Student: The target is the helicase ATP-binding domain of rice DEAD-box ATP-dependent RNA helicase 17.

Target sequence: IPVAMSGQHMLVKAATGTGKTLAYLAPIVHLLQMREPRVERTDGTFALVLVPTRELCLQVYGIAQQLVHRFHWLVPGYIMGGENRAKEKARLRKGISILIATPGRLLDHLQHTSSFVYPNMRWIVFDEADSILELGFGKALEDILEHLGSRNDTSNQNKNKMEPMKRQNLLLSATLNEKVNRLAKISLKNPVMI

Starting nanobody, numbered sequentially along the chain: EVQLVESGGGLVQAGGSLGLSCSASGLTFKFYVMGWYRQAPGKQREFVARIFYLGLTDYADTVKGRFTISRDNAKNTVYLQMNSLKPEDTAVYYCSSYLEPDDPYWGQGTLVTVSS

In silico complex, binder last:
Amino acid sequence: IPVAMSGQHMLVKAATGTGKTLAYLAPIVHLLQMREPRVERTDGTFALVLVPTRELCLQVYGIAQQLVHRFHWLVPGYIMGGENRAKEKARLRKGISILIATPGRLLDHLQHTSSFVYPNMRWIVFDEADSILELGFGKALEDILEHLGSRNDTSNQNKNKMEPMKRQNLLLSATLNEKVNRLAKISLKNPVMI
Amino acid sequence: EVQLVESGGGLVQAGGSLGLSCSASGLTFKFYVMGWYRQAPGKQREFVARIFYLGLTDYADTVKGRFTISRDNAKNTVYLQMNSLKPEDTAVYYCSSYLEPDDPYWGQGTLVTVSS
């Protein structure tokens, strides 16, 4: 938790569970609810949590929903396969502060939903990274990362003297195999290993 | 398809107690926020209680300390225990269920009548 609040990228070897979900969501919610000026829905997405399955997506969403219960300006949401795409598009247009998503449907929205607002994104979390990769989402994750610009992308969006959003990425995995290590290399900068 | 079926409504004297239940089908129950709303004759439907995935509860001020919401995920059932009932609690009680708060499912309701 102290490392999660430090802004450092993290590689965490651990099995998933509600305790581990709280370990990354609680710091994110804490830091977001403290922001001045207060987060608005038009600010779009600040935190993205990538998960392998619909079940984990709903589990993480439910925890987020409970955590932000008293912070009505922080809006969680989910994007996952098998859901009504038009409803997802409408929610993205309105703004989702903390977004939990499966990779395929998220990539589709990044490519085709122009109203999806994410320039303020500060956190990318890969929860169950080994499972995400086992299910064959490796290419989708690479495309998502390139779309979001986490691989040393520079953007003209910072022409004004506005503070650039410093991104913190977290990768959680029960197993540290070759595919997970490759994902870590392309997604994490100088990570703290746990 | 999602179905929510309330039961337990009836006539009870003021000061008495009544337990409502709502059986859910067609959804993955444990992930849903479950709740109770009520509508008295001539009034708008109002919030009574809700219970979140991990058991956090939220109550309307008018029922705090008298009503208790609970859930049994194994039975896909949410309960509302109503104690110290008042005539003002007379209403049709509706079970609600949502993942996204602007997209709820509703039951058909069960009538609770509290006589003086």

Tutor: Every structure and binding effect here is a computed prediction, with no laboratory measurement behind it.

Student: In the first trial, will Leu54 to Ile and Leu56 to Glu let the binder engage the target more strongly?

Tutor: No, far less strongly, by prediction. In the starting design, both CDR2 leucines rest against target Gln66, with Leu54 hydrogen-bonding to it through the backbone and Leu56 also reaching target His69. The variant has no reliable placement, and neither swap can be blamed alone.

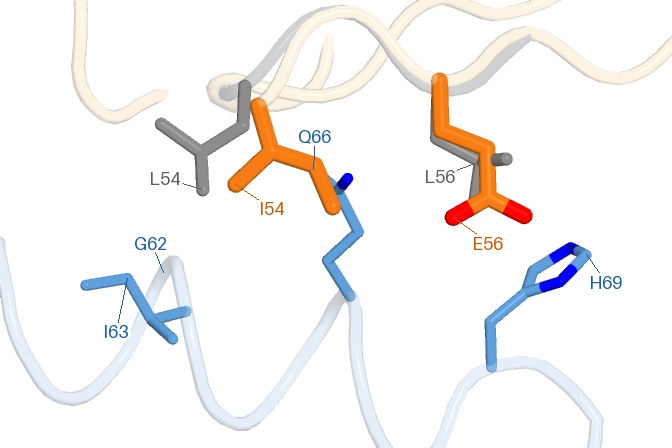
Leu54 to Ile and Leu56 to Glu are overlaid on the earlier pose near target Gln66 and His69, with old side chains gray, new ones orange and target residues blue. Here and below, any dashes link polar atoms that lie close in one sampled model; the text counts only contacts that most of the models share.

Student: Should Leu56 to Ile with Pro104 to Glu be avoided?

Tutor: Yes, predicted binding drops. Ile56 keeps target Gln66 but loses His69, perhaps because it branches closer to the backbone. Position 104, in CDR3, has no lasting target contact either way, though replacing proline could affect the loop.

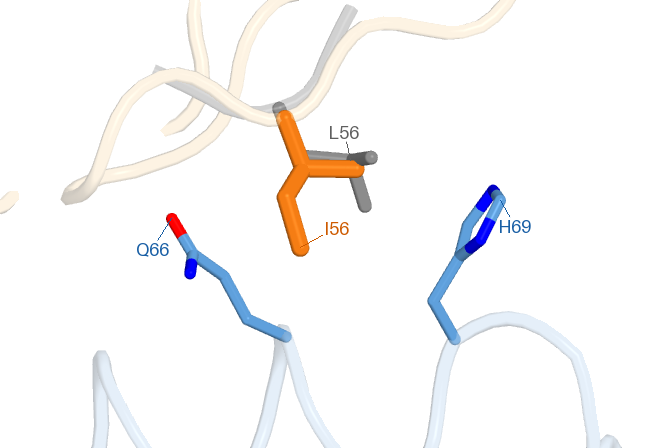
Leu56 to Ile is shown beside target Gln66 and His69.

Student: Would you expect Leu56 to Glu with Tyr98 to Ser to destabilise the complex?

Tutor: Yes, it is likely destabilised. Glu56 keeps leucine's contacts and adds a salt bridge to target Arg70, but CDR3 suffers. Ser98 loses tyrosine's faint touch on target Gln65, binder Leu99 leaves target Tyr78, and binder Asp103 loses its salt bridge to target Arg91. A new salt bridge need not mean a better interface.

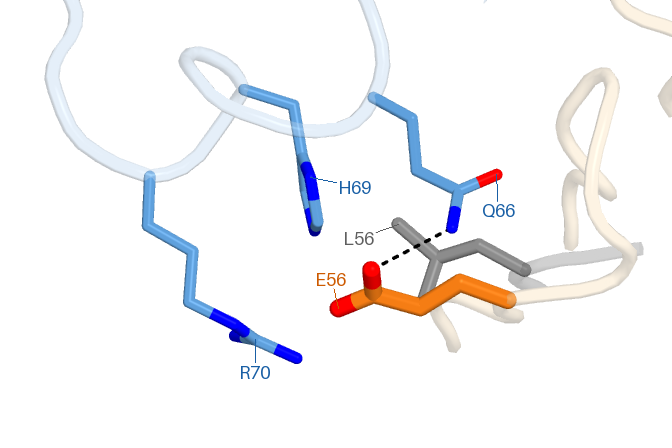
Leu56 to Glu is shown with target Gln66, His69 and Arg70.

Student: Good or bad for binding: Leu56 to Gly?

Tutor: Very bad, in the model, which finds no convincing pose. Glycine removes the side chain lying against target Gln66 and His69 and makes the backbone more flexible. Either could explain the loss.

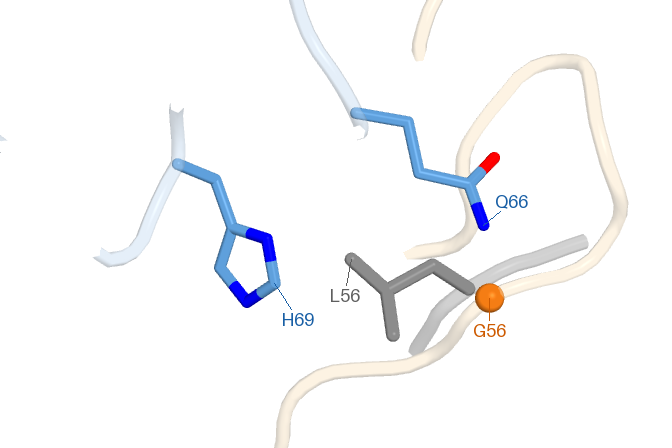
Leu56 to Gly is shown near target Gln66 and His69.

Student: Does Asp102 to Pro make this a better binder?

Tutor: No, a much worse one is predicted, with no dependable pose. Asp102 only grazes target Arg91, so that contact explains little. Proline may force CDR3 into an unsuitable shape, and it removes a negative charge near a basic patch.

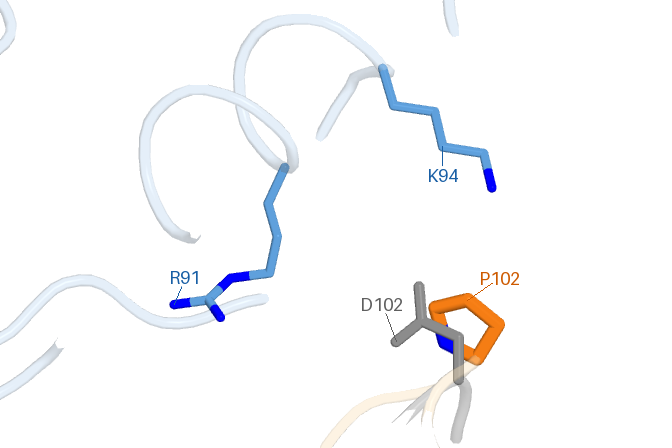
Asp102 to Pro is shown near target Arg91 and Lys94.

Student: Will Leu56 to Gln give a stronger grip?

Tutor: No, the predicted grip is far weaker, and the binder's placement becomes uncertain. Glutamine is similar in size but polar, suggesting that leucine's nonpolar surface matters against target Gln66 and His69.

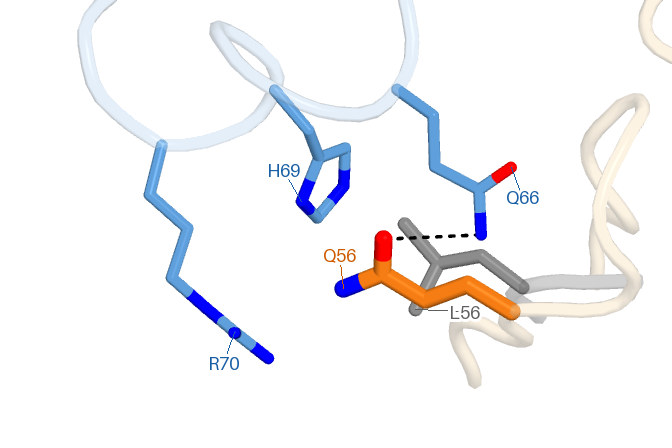
Leu56 to Gln is shown with target Gln66, His69 and Arg70.

Student: Should Phe31 to Met with Tyr98 to Ser be avoided?

Tutor: Yes, predicted binding falls sharply, leaving no trustworthy pose. Phe31, in CDR1, lies on target Glu55, Leu58 and Gln59, a helical surface that flexible methionine may cover less well. But the ring at binder position 98 goes too, so the causes are entangled.

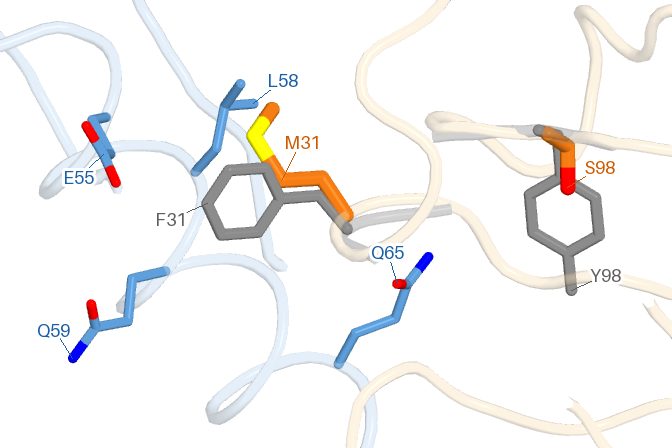
Phe31 to Met and Tyr98 to Ser are overlaid on the earlier pose near target Glu55, Leu58, Gln59 and Gln65.

Student: Would you expect Leu99 to Phe to destabilise the complex?

Tutor: Yes, severely; the prediction settles on no clear arrangement. Leu99 nestles against target Leu58 and Tyr78 while its backbone hydrogen-bonds to target Tyr61 and Gln65. Phenylalanine is also hydrophobic, so its bulk or shape is the likelier problem.

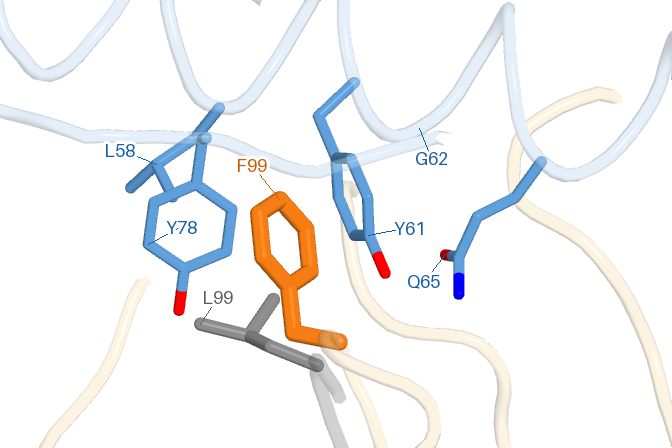
Leu99 to Phe is shown among target Leu58, Tyr61, Gln65 and Tyr78.

Student: Good or bad for binding: Tyr53 to Leu with Asp58 to Tyr?

Tutor: Bad, by prediction. Binder Tyr53 spans target Gln59, Gly62 and Ile63, whereas leucine reaches only Gly62. Glycine leaves an open patch on the helix that a flat ring may cover better. Binder position 58 merely brushes target His69 before and after.

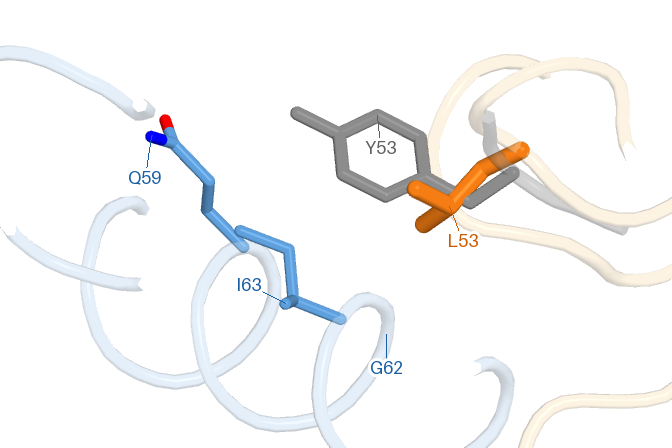
Tyr53 to Leu is shown against target Gln59, Gly62 and Ile63.

Student: Do Phe52 to Tyr and Tyr98 to Phe make this a better binder?

Tutor: Yes, they are predicted to, and this becomes the current lead. Tyr52 stays against target Gln66 and His69 but loses Gln65, which Phe98 grazes as tyrosine did. The gains lie elsewhere: binder Asp58 now meets and hydrogen-bonds to target His69, and binder Asp102 forms a salt bridge with target Lys94. Adding one hydroxyl and removing another may subtly reseat the loops, but neither swap can take sole credit.

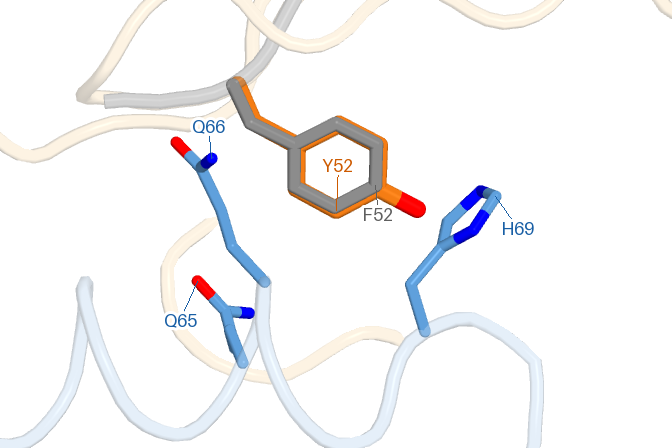
Phe52 to Tyr is shown beside target Gln65, Gln66 and His69.

Student: On this new lead, will Leu56 to Gln strengthen engagement?

Tutor: No, it is predicted to weaken greatly. Gln56 keeps both target contacts, Gln66 and His69, and even hydrogen-bonds to His69, so the contacts don't explain the drop. Possibly that bond fails to repay the cost of stripping water from the amide.

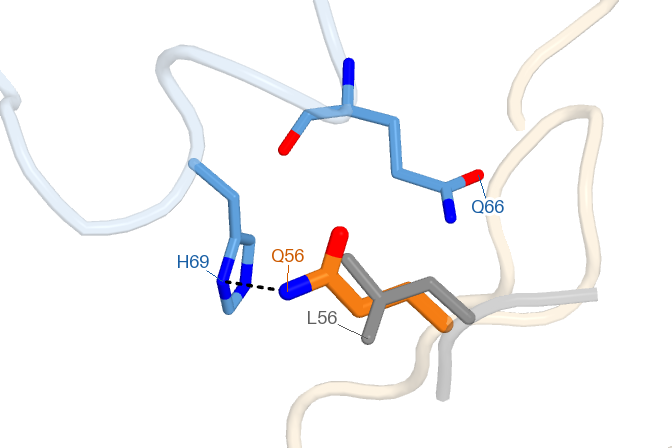
Leu56 to Gln is shown beside target Gln66 and His69.

Student: Should Tyr53 to Phe with Glu100 to Asp be avoided?

Tutor: Not necessarily; the pair is about neutral in the model, and the current lead stays. Phe53 still covers target Gln59 and Gly62 and adds a backbone hydrogen bond to Gln66, so the hydroxyl seems dispensable. The shorter Asp100 keeps the salt bridge to target Arg91 but no longer nestles against it or Tyr78. Gains and losses may cancel.

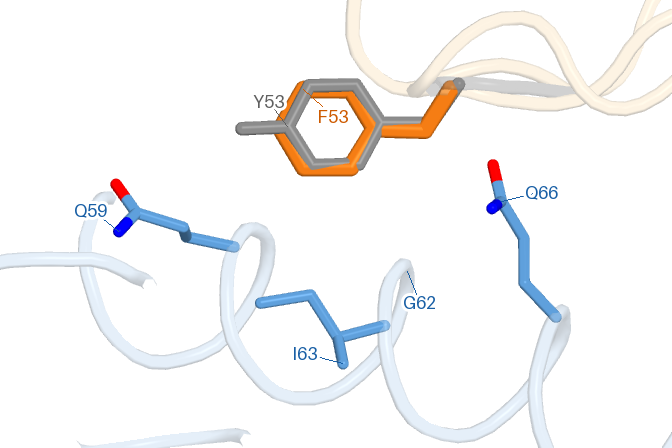
Tyr53 to Phe is shown with target Gln59, Gly62, Ile63 and Gln66.

Student: Would you expect Tyr53 to Trp with Leu56 to Met to destabilise the complex?

Tutor: Yes, it is likely much less stable. Trp53 retains target Gln59 and Gly62 and hydrogen-bonds to the Gly62 backbone, while Met56 retains target Gln66 and His69. These contacts offer no explanation; tryptophan's bulk or methionine's flexibility might be responsible.

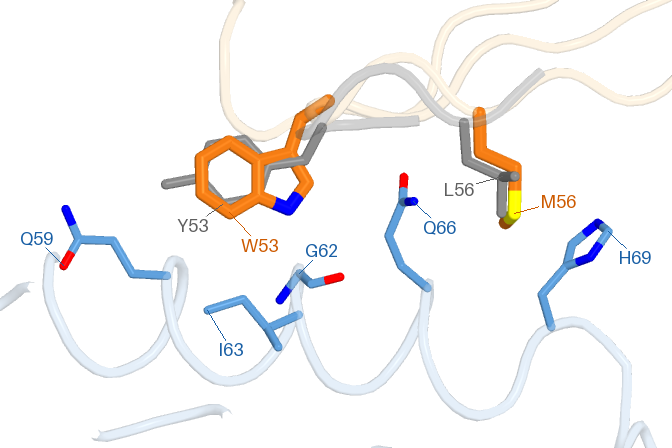
Tyr53 to Trp and Leu56 to Met are shown along target Gln59, Gly62, Gln66 and His69.

Student: Good or bad for binding: Leu99 to Phe with Asp102 to Ser?

Tutor: Very bad, the prediction says. Phe99 keeps leucine's contacts and adds packing against target Tyr61, but Ser102 gives up the salt bridge to target Lys94. Binder Asp58 also loses target His69, and binder Asp103 its bridge to target Arg91. New contacts appear elsewhere, hinting that the larger ring shifts the binder, though serine may contribute.

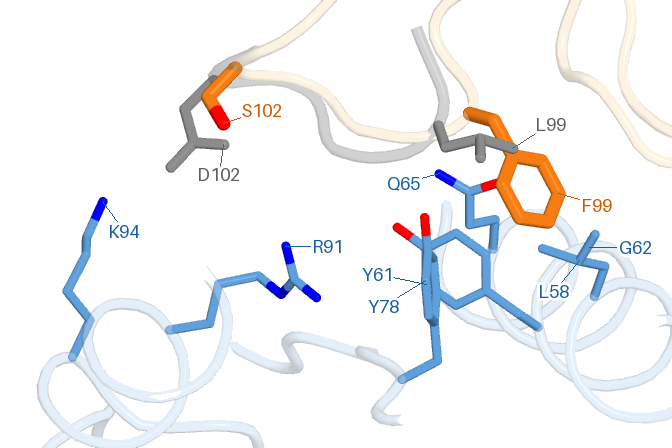
Leu99 to Phe and Asp102 to Ser are shown with target Leu58, Tyr61, Tyr78, Arg91 and Lys94.

Student: Does Glu100 to Gln make this a better binder?

Tutor: Yes, by prediction it does, and it joins the current lead. Glutamine gives up the salt bridge to target Arg91, yet still lies against Arg91 and Tyr78 and now against Tyr61 too. Binder Tyr52 regains target Gln65, while binder Asp102 trades target Lys94 for Arg91. A neutral amide of the same length may sit more comfortably beside the target's tyrosines, leaving charge pairing to the neighbouring aspartates.

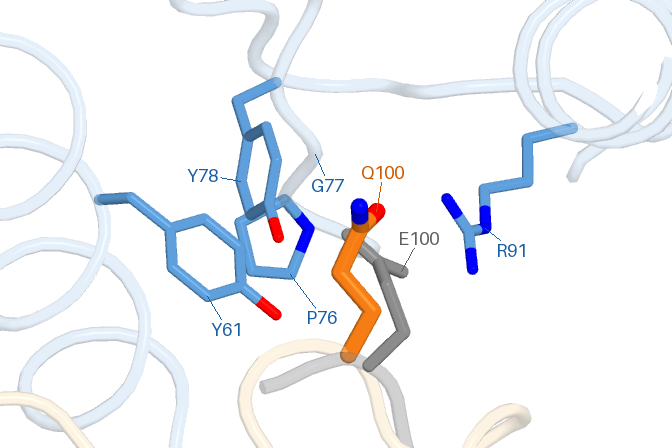
Glu100 to Gln is shown among target Tyr61, Tyr78 and Arg91.

Student: Will Leu56 to Ile with Gln100 to Asn let the binder engage more strongly?

Tutor: No, far less strongly in the model. Ile56 keeps target Gln66 and His69 here, but the shorter Asn100 loses both target tyrosines and touches only Arg91. Binder Asp58 loses target His69, and binder Asp102 its bridge to Arg91. Reach at position 100 may matter, although the earlier pair containing aspartate there was neutral, and isoleucine could share the blame.

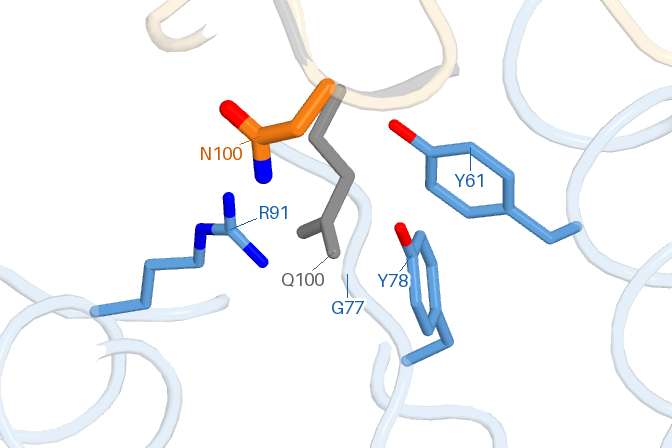
Gln100 to Asn is shown near target Tyr61, Tyr78 and Arg91.

Student: Which design is best overall?

Tutor: The one carrying Phe52 to Tyr, Tyr98 to Phe and Glu100 to Gln. It is predicted to bind far better than the start, with moderate confidence in its modelled interface.

Final sequence: EVQLVESGGGLVQAGGSLGLSCSASGLTFKFYVMGWYRQAPGKQREFVARIYYLGLTDYADTVKGRFTISRDNAKNTVYLQMNSLKPEDTAVYYCSSFLQPDDPYWGQGTLVTVSS

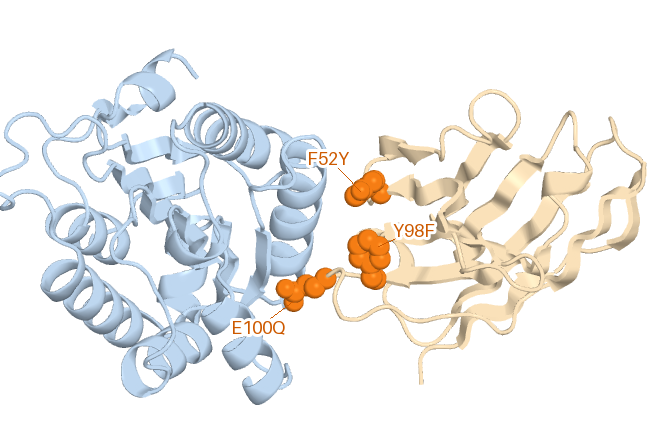
The whole final complex is shown with the target pale blue, the binder pale orange and the changed side chains as orange spheres.

Student: What does this target want from a binder?

Tutor: The predictions favor rings and leucines along the target helix from Glu55 to Gln66, and on His69 just beyond. Binder Phe31 covers its start, tyrosine or perhaps phenylalanine at 53 lies over target Gly62, and binder Tyr52, Leu54 and Leu56 gather around target Gln66. Binder Asp58 hydrogen-bonds to target His69. Tyr52 is favored together with Phe98.

In CDR3, they favor Leu99 against target Leu58 and Tyr78, and a long, neutral Gln100 against target Tyr61, Tyr78 and Arg91. Binder Asp102 and Asp103 supply negative charge for target Arg91 and Lys87.

They argue against phenylalanine at binder position 99, proline at 102 and replacing Leu56, especially with glycine or glutamine. Serine at 98, leucine or tryptophan at 53 and asparagine at 100 look risky, though they appear only in paired swaps. An added hydrogen bond or salt bridge is not enough, on its own, to predict a better binder.